Changing a nanobody against a staphylococcal replication initiator protein

The target was a replication initiator A N-terminal domain-containing protein from Staphylococcus: MGQPNTKHFVIDKILFEKEEYRSLSDGAKLTYGILDDYIKVAIDNKWIDQDGIYIWISSEQLGYILNKSNNTVSKIKKELEEVGLLKQKRVGRSQPNKLYIAEPTE

The starting binder was this nanobody, numbered sequentially along its chain: EVQLVESGGGLVQPGGSLRLSCAASDYLVSLFLIGWYRQAPGKGREFVAAITSDGTLLYADSVKGRFTISRDNSKNTVYLQMNSLRAEDTAVYYCAAARGRSTRFSYWGQGTQVTVSS

In silico complex, binder last:
């Protein structure tokens, strides 16, 4: 995958090539790239638990980045979960879900 | 599929040392994240230490300064050097790995028992 960078996100070509990913909306493909970029942030913050390294960003924060509503972000995350690129874990009341991403290679 | 095999567990006195090994069936450079977790009887599995493919080291606060994670790519092995062992370190230690850029562990070893007896 490309490097995390303050100037650009990297979008994997496989999301446009492999049949199982072609159904993802443009927003979902973009969001995967945003989450991938945040892996370095997660490592720097030591966001790791028994399931792995988690990206701990709220739907509101993602919505701000994408300029989209929380409802749209929620639908995008469901798209990514359906194809196995994202897993979510609830942490508790008033806290963002923990987000775990998977390599798109299947 | 990645297979992970832990070894090096055993019985040790408080203050003692052990070195755990995790041998991987695939090249370590293809694994983004390799880590150690432990589970004591009646408790949940807890994070101990991890090393990323680029060499960044992560430690749980409870083991920082006492445990050291390292890897030897030529042997496809990750090590956990455990010093100044305490009774609370008694647990089954599991090696875990994530392939590629996956951040969630998908591969787990069978576990190796570490017992620190007073």
């Amino acid at each position: 995958m490309g490097q995390p960078n303050t100037k650009h996100f990297v979008i994997d070509k496989i999301l446009f090539e492999k049949e199982e990913y072609r159904s993802l909306s443009d927003g979902a493909k973009l969001t995967y790239g945003i989450l991938d970029d945040y892996i370095k942030v997660a490592i720097d913050n030591k966001w790791i638990d028994q399931d792995g390294i988690y990206i701990w960003i709220s739907s509101e924060q993602l919505g701000y980045i994408l300029n989209k509503s929380n409802n749209t972000v929620s639908k995008i995350k469901k798209e990514l979960e359906e194809v196995g690129l994202l897993k979510q874990k609830r942490v508790g009341r008033s806290q963002p879900n923990k987000l775990y991403i998977a390599e798109p290679t299947e | 599929e990645v297979q992970l095999v832990e070894s090096g567990g055993g019985l040790v006195q408080p203050g003692g040392s052990l070195r755990l090994s995790c041998a991987a069936s695939d090249y370590l450079v293809s694994l983004f994240l390799i880590g150690w977790y432990r589970q004591a009887p009646g408790k949940g599995r807890e994070f101990v230490a991890a090393i990323t493919s680029d060499g960044t080291l992560l430690y749980a606060d409870s083991v920082k300064g006492r445990f050291t994670i390292s890897r030897d790519n030529s042997k496809n092995t990750v090590y956990l050097q455990m010093n100044s062992l305490r009774a609370e370190d008694t647990a089954v230690y599991y090696c875990a790995a994530a392939r590629g850029r996956s951040t969630r562990f998908s591969y787990w070893g069978q576990g190796t028992q570490v017992t620190v007896s007073s």

All structures and effects on binding were computed, and none was measured.

The first design changed the binder's leucine 31 to tyrosine and phenylalanine 105 to leucine. Leu31, in CDR1, had no stable target contact, while Phe105, in CDR3, rested on target Asp51 and Gly52 and shared a backbone hydrogen bond with Asp51. The pair was expected to enhance affinity greatly, and this design became the current lead. Tyr31 found no lasting partner and Leu105 kept the old contacts. Elsewhere, binder Leu33, Thr52 and Arg101 gained packing with target Ile48, Ile43 and Glu103, respectively, while binder Leu58 eased away from Ile48. The interface may have settled differently, but neither change could be credited alone.

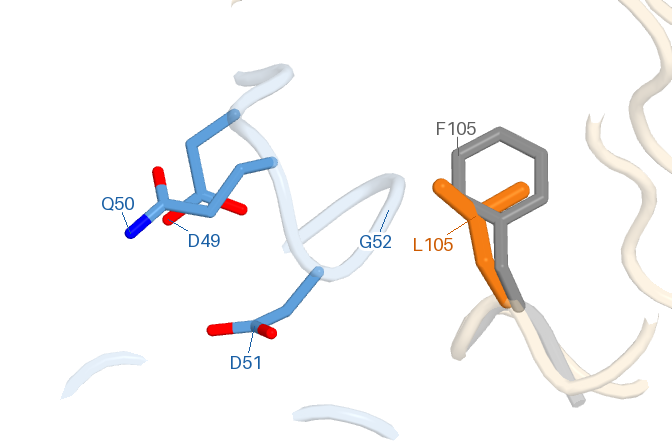
Phenylalanine 105 to leucine, with the old side chain in gray, the new one in orange and target Asp49 through Gly52 in blue. The close-ups each come from a single predicted structure, whose polar contacts are dashed; the text goes by what most predictions agree on, which may be fewer bonds.

The second design changed the new leucine 105 to arginine, at the same spot on target Asp51 and Gly52. The calculation strongly disfavored it. Arg105 held no stable contact, and binder Ser102 and Thr103 lost hydrogen bonds to the backbone of target Glu103 and Ile53, respectively. Despite the nearby aspartate, this site seemed to suit uncharged packing better than a long, positive side chain.

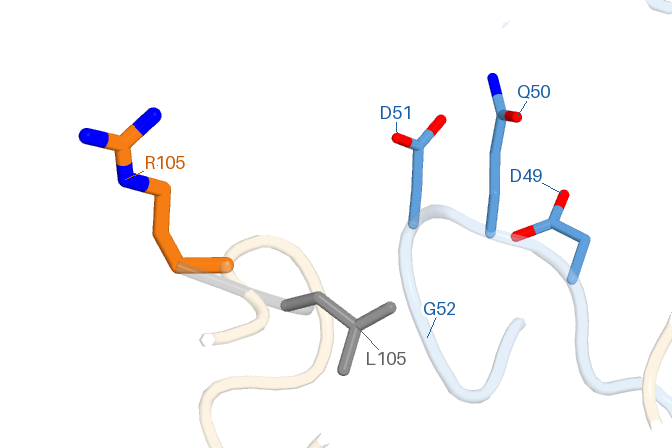
Leucine 105 to arginine, beside target Gln50, Asp51 and Gly52.

Next, threonine 103 in CDR3 was changed to phenylalanine. The threonine had nestled against target Ile39 and Ile53 and hydrogen bonded to the backbone of Ile53 and Ile101. This was predicted to be very harmful. The binder could no longer be placed reliably, probably because a bulky ring with no hydroxyl did not suit a spot where the backbones met so closely.

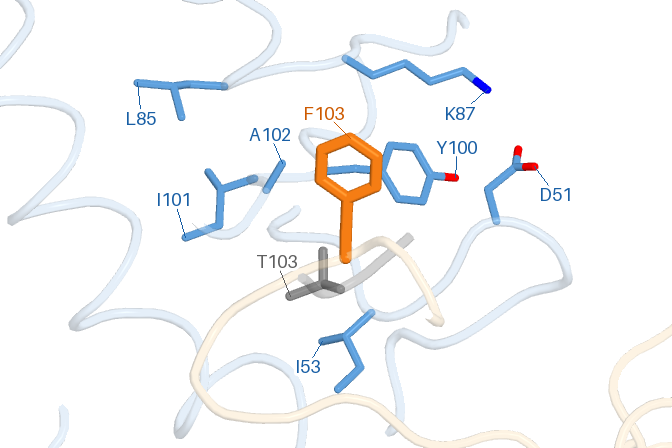
Threonine 103 to phenylalanine, among target Ile53, Tyr100 and Ile101.

Another design combined phenylalanine 32 to tryptophan, leucine 33 to phenylalanine, threonine 103 to serine and leucine 105 to isoleucine. In CDR1, Phe32 had touched target Ile39, Ile43 and Ile53, and Leu33 had touched Ile48, Gly52 and Ile53; the CDR3 residues had anchored the loop to the target's backbone. The set was expected to reduce affinity sharply. Ser103 and Ile105 preserved the hydrogen bonds, but Ser103 lost target Ile39, Phe33 kept only Ile53 and Trp32 had no persistent contact. Poorer hydrophobic packing was a plausible cause.

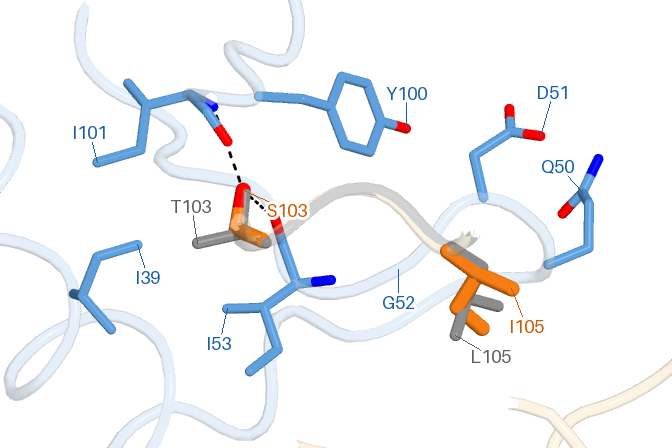
Threonine 103 to serine and leucine 105 to isoleucine, near target Ile39, Asp51 and Ile53.

Leucine 58 to phenylalanine was then paired with leucine 105 to aspartate. Leu58, in CDR2, had only grazed target Ile43, Lys46, Ile48 and Ile53, whereas Leu105 lay against Asp51 and Gly52. Together they were expected to hurt considerably, and no dependable complex emerged. Repulsion between Asp105 and target Asp51 may have contributed, though the ring's effect could not be separated.

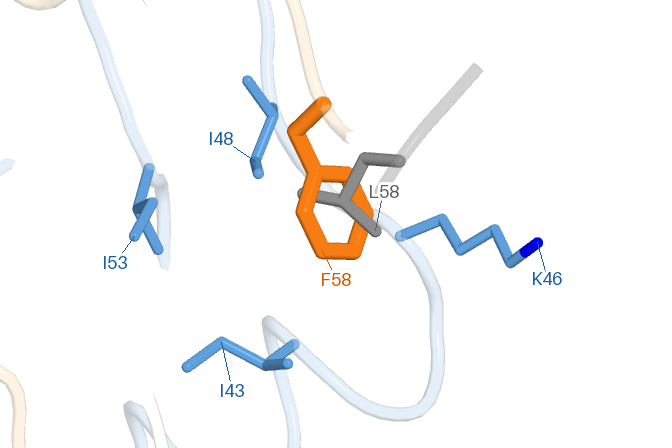
Leucine 58 to phenylalanine, facing target Ile43, Lys46, Ile48 and Ile53.

The following design changed leucine 58 to valine and arginine 101 to histidine. Unlike the lightly engaged Leu58, Arg101 in CDR3 had formed salt bridges with target Asp12 and Asp36 and a backbone hydrogen bond to Glu103. The changes were predicted to be very harmful, and the binder's position became uncertain. Histidine, shorter and mostly neutral, would probably be a poor partner for those aspartates.

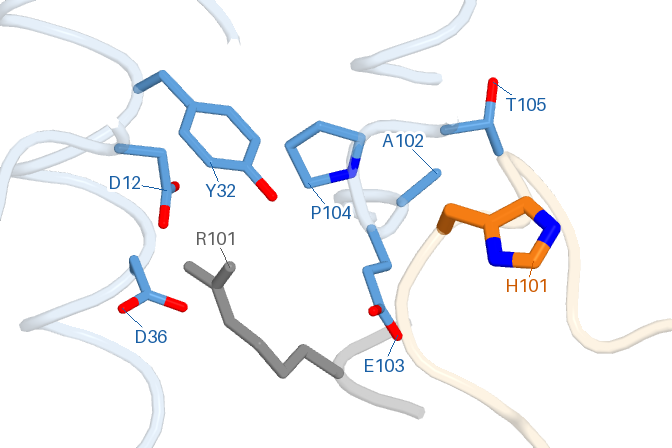
Arginine 101 to histidine, overlaid on the earlier design's pose near target Asp12, Asp36 and Glu103.

Glycine 100, a CDR3 residue that just brushed target Glu103, was changed to arginine. A large reduction in affinity was expected. Arg100 made no salt bridge with the glutamate, and the neighboring Arg101 lost its backbone hydrogen bond to it. Glycine may have allowed a loop shape that residues with side chains adopt less easily.

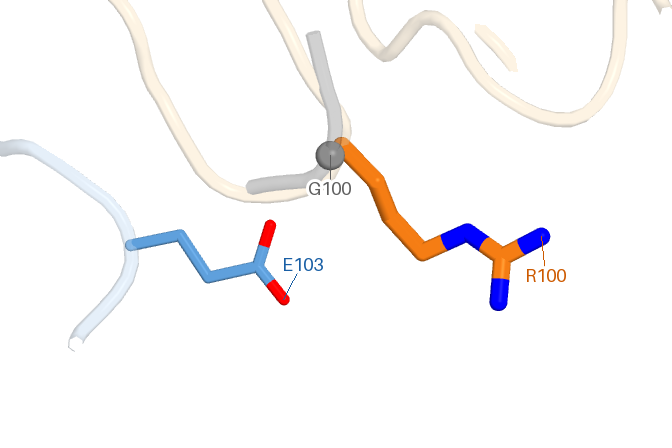
Glycine 100 to arginine, next to target Glu103.

Leucine 58 to glutamine came next, with glycine 100 to asparagine; both old residues had only skimmed the target. This design was heavily disfavored by the calculation. Gln58 hydrogen bonded to the backbone of target Ile43 and leaned on Lys46 and Ile48, and Asn100 met Glu103. However, binder Phe32 lost its packing with target Ile43, as did framework Tyr37 with Asp49. The added contacts apparently did not make up for these losses or for the missing glycine.

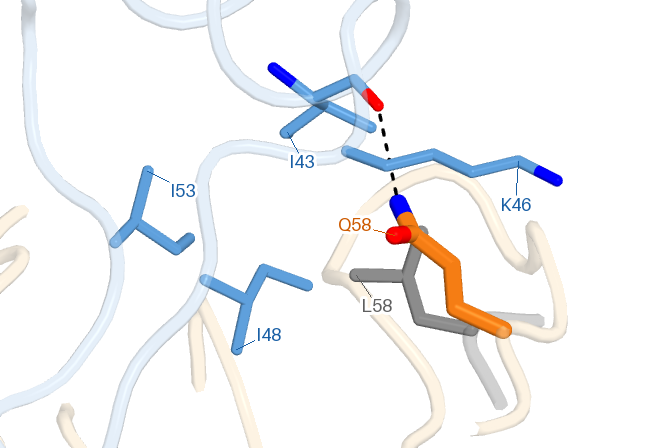
Leucine 58 to glutamine, beside target Ile43, Lys46 and Ile48.

A further design changed phenylalanine 32 to tryptophan, arginine 99 to tyrosine, threonine 103 to isoleucine and leucine 105 to glycine. Phe32 and Thr103 had shared target Ile39 and Ile53, Arg99 in CDR3 had faint contact with Glu103, and Leu105 had covered Asp51 and Gly52. The combination was expected to hurt badly and gave no trustworthy binding geometry. Removing the hydroxyl at 103 and the side chain at 105 could have loosened CDR3.

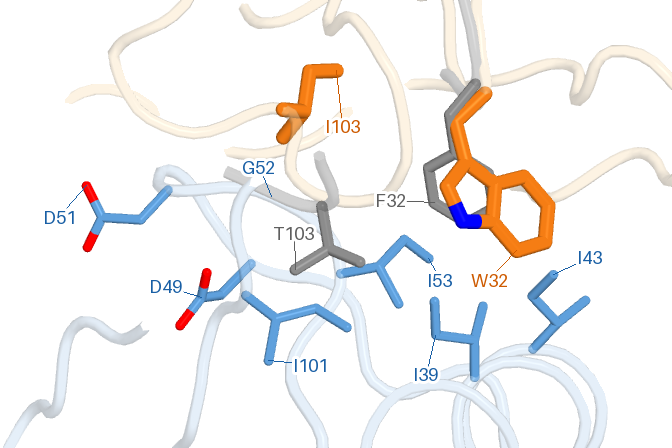
Threonine 103 to isoleucine and phenylalanine 32 to tryptophan, overlaid on the earlier design's pose near target Ile39, Ile43 and Ile53.

Leucine 33, which lay against target Ile48, Gly52 and Ile53, was changed to arginine on its own. This was predicted to be highly harmful. The model found no convincing arrangement, plausibly because burying a charge against isoleucines costs it water and offers no polar partner in return.

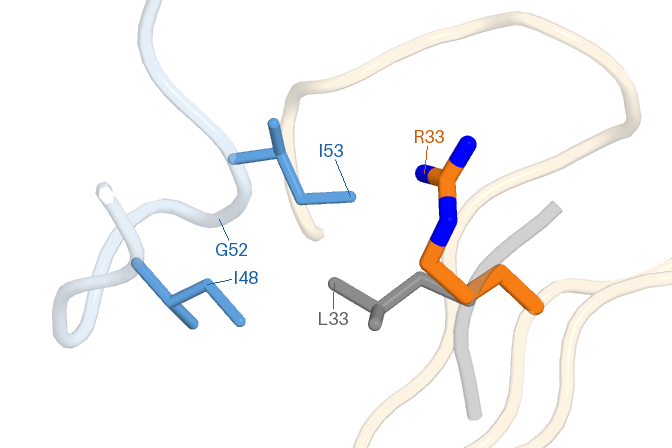
Leucine 33 to arginine, at target Ile48, Gly52 and Ile53.

The next design carried leucine 33 to isoleucine, alanine 50 to threonine, glycine 100 to phenylalanine and arginine 104 to serine. Leu33 had sat on target Ile48, Gly52 and Ile53, and Arg104 in CDR3 on Lys87 and Tyr100. Ala50 in CDR2 had grazed Ile48, as Gly100 had Glu103. Affinity was expected to fall steeply. Thr50 reached Ile48, but Ile33 retained only Ile53, Phe100 and Ser104 made scant contact, and binder Tyr37 and Thr52 let go of target Asp49 and Ile43. The cost seemed to be spread across the interface.

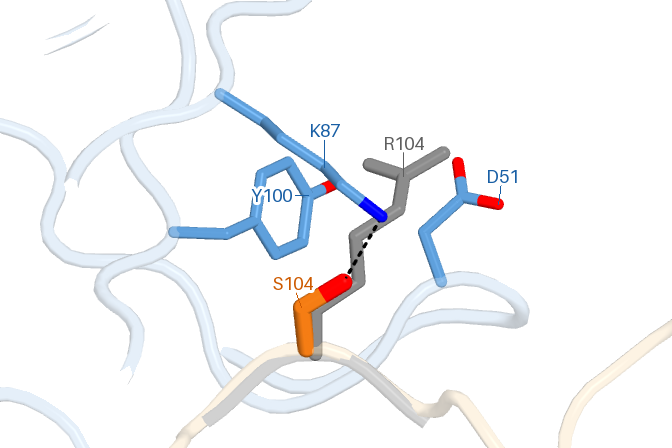
Arginine 104 to serine, near target Asp51, Lys87 and Tyr100.

Threonine 56 to leucine was tried with glycine 100 to lysine, arginine 104 to phenylalanine and leucine 105 to lysine. Thr56, in CDR2, had touched target Ile43, and the others lay by target Glu103, Lys87 and Asp51, respectively. The calculation strongly disfavored the set and left its placement unresolved. The lysines echoed the earlier arginines at 100 and 105, so the result said little about Leu56 or Phe104.

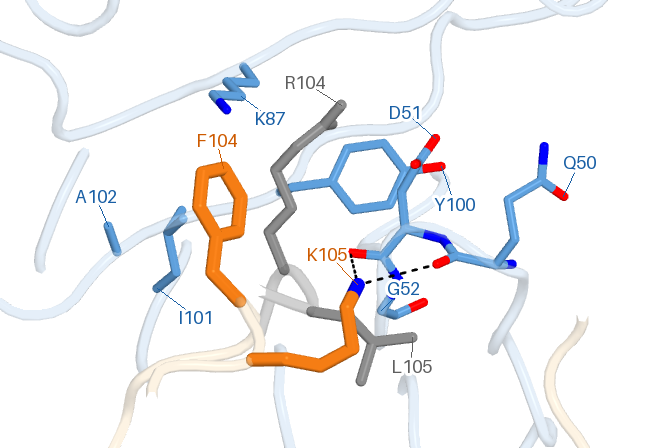
Arginine 104 to phenylalanine and leucine 105 to lysine, near target Asp51, Lys87 and Tyr100.

Phenylalanine 32 to methionine was then combined with alanine 50 to tryptophan. Phe32 had spanned target Ile39, Ile43 and Ile53, while Ala50 hardly reached Ile48. These changes were expected to reduce affinity greatly. Met32 kept only Ile39. Trp50 pressed against Ile48 and Gly52 and binder Leu58 regained Ile48, but binder Leu33 lost it and Tyr37 lost packing with Asp49. The large indole may have crowded its neighbors.

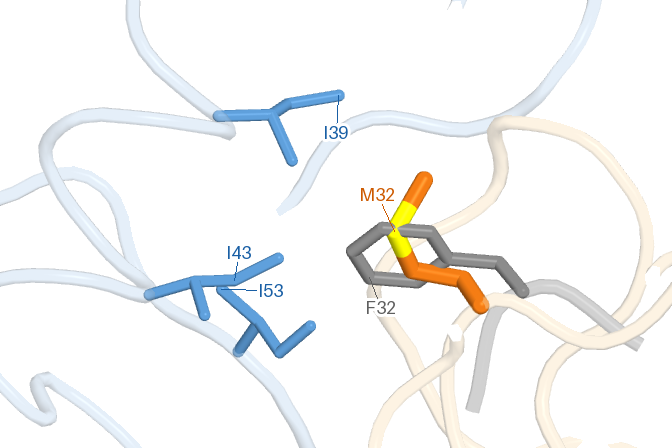
Phenylalanine 32 to methionine, facing target Ile39, Ile43 and Ile53.

Another pair was threonine 52 to tyrosine in CDR2 and serine 102 to tyrosine in CDR3. Thr52 had rested on target Ile43, and Ser102 had hydrogen bonded to the backbone of Glu103. The design was predicted to be very harmful. Tyr52 covered target Ile39, Ile43 and Ile53, all of which binder Phe32 lost. Tyr102 traded the serine's hydrogen bond for one to target Asp12 and lay against target Tyr32 and Ile101 through Pro104. Displacing existing interactions may have mattered, but such extensive contacts did not readily explain the result.

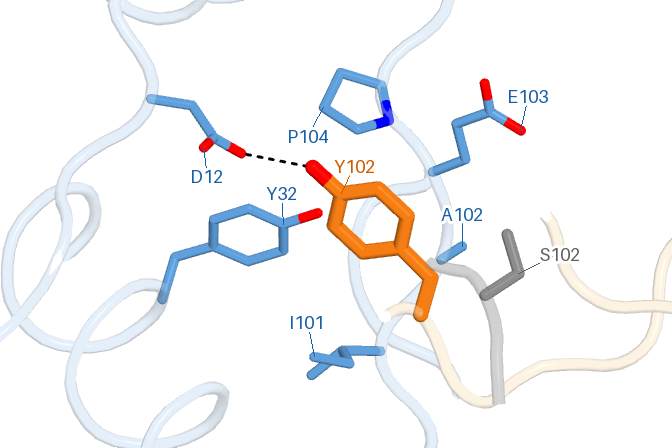
Serine 102 to tyrosine, among target Asp12, Tyr32, Glu103 and Pro104.

The following design changed leucine 33 to isoleucine, leucine 58 to glutamate, arginine 101 to leucine and arginine 104 to glycine. The leucines had faced target Ile48 and Ile53, Leu58 only loosely; Arg101 had paired with Asp12 and Asp36, and Arg104 had lain along Lys87 and Tyr100. This was expected to hurt severely. No reliable complex was obtained, and removing the charge that served the aspartates was one likely reason.

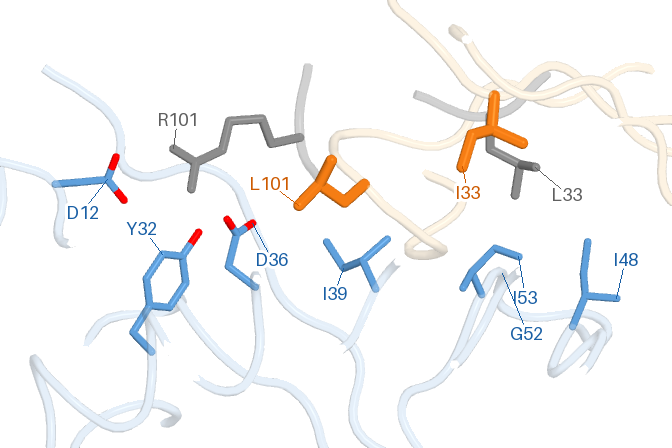
Arginine 101 to leucine and leucine 33 to isoleucine, overlaid on the earlier design's pose near target Asp12, Asp36, Ile48 and Ile53.

Arginine 104, lying against target Lys87 and Tyr100, was next changed to tyrosine alone. The change was predicted to be helpful and was carried forward in the current lead. Tyr104 kept those partners and added target Asp51. A neutral ring probably supplied a broad packing surface without setting a positive charge beside the lysine.

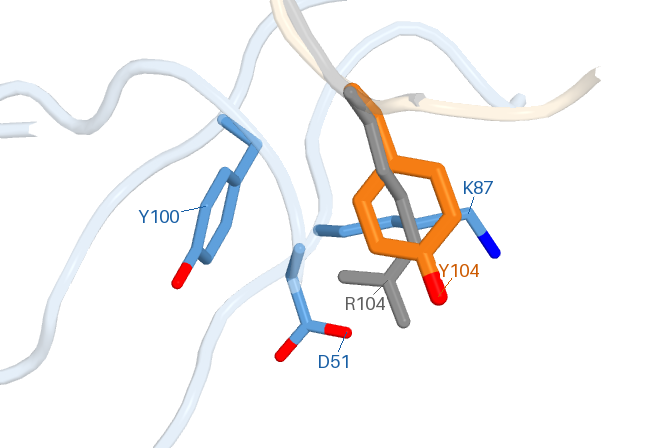
Arginine 104 to tyrosine, beside target Asp51, Lys87 and Tyr100.

On that lead, tyrosine 31 was changed to leucine, phenylalanine 32 to methionine, serine 53 to arginine and leucine 105 to tyrosine. Tyr31 and CDR2's Ser53 had lacked stable contacts, Phe32 had touched target Ile39, Ile43 and Ile53, and Leu105 had covered Asp51 and Gly52. The calculation favored this design, making it the current lead. Tyr105 kept the leucine's packing and backbone hydrogen bond and extended to target Gln50. Leu31, Met32 and Arg53 had no lasting partners, and binder Leu33 lost target Ile48 and Gly52. Tyr105 offered the visible gain, but its contribution was not isolated.

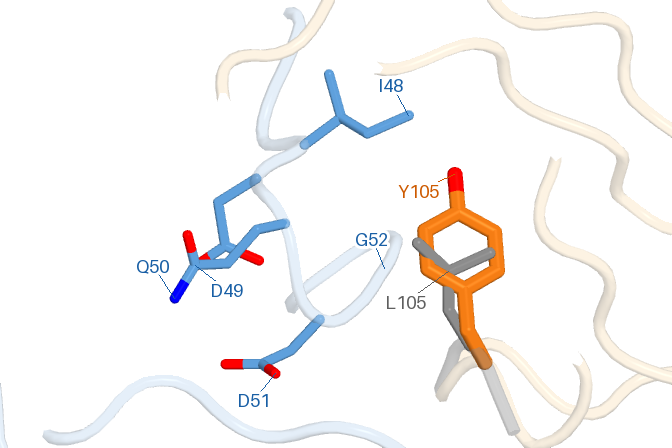
Leucine 105 to tyrosine, alongside target Gln50, Asp51 and Gly52.

That design was the best overall and was expected to have much higher affinity than the starting nanobody. With Leu31 restored, its net changes were phenylalanine 32 to methionine, serine 53 to arginine, arginine 104 to tyrosine and phenylalanine 105 to tyrosine.

Its sequence was: EVQLVESGGGLVQPGGSLRLSCAASDYLVSLMLIGWYRQAPGKGREFVAAITRDGTLLYADSVKGRFTISRDNSKNTVYLQMNSLRAEDTAVYYCAAARGRSTYYSYWGQGTQVTVSS

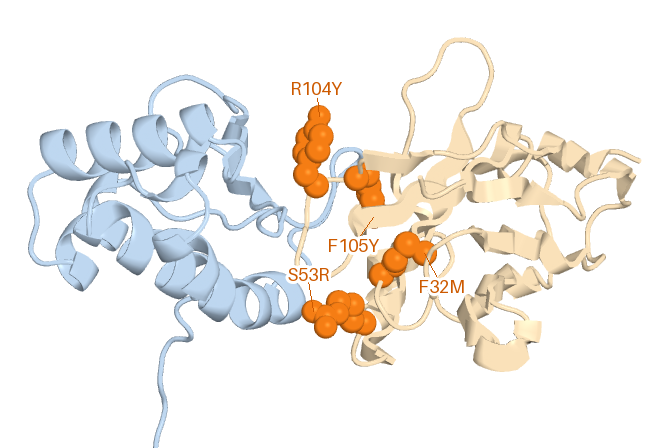
The whole final complex, with the target in pale blue, the binder in pale orange and the side chains that differ from the start as orange spheres.

For this target, the predictions favored a binder anchored through CDR3. They preferred a flexible glycine at 100, an arginine at 101 to reach target Asp12 and Asp36, and the small, hydroxyl-bearing Ser102 and Thr103 against the target's backbone. Tyrosine was favored over arginine at 104, beside target Lys87, and the leads carried uncharged leucine or tyrosine at 105, over Asp51 and Gly52. Around this loop, binder Leu33, Phe47, Thr52 and Thr56 covered the target's hydrophobic Ile43, Ile48 and Ile53, while framework Tyr37 held Asp49 and Gln50. The contacts of binder Phe32 were dispensable in at least one combination.

The clearest things to avoid, by the calculation, were arginine at binder positions 33, 100 or 105 and a bulky ring at 103. Replacing Arg101 or placing large aromatics at 50, 52 or 102 was also disfavored, though only tested alongside other changes. In general, the predictions favored extra packing that left the CDR3 hydrogen bonds and salt bridges intact, and new contacts alone were no guarantee of improvement.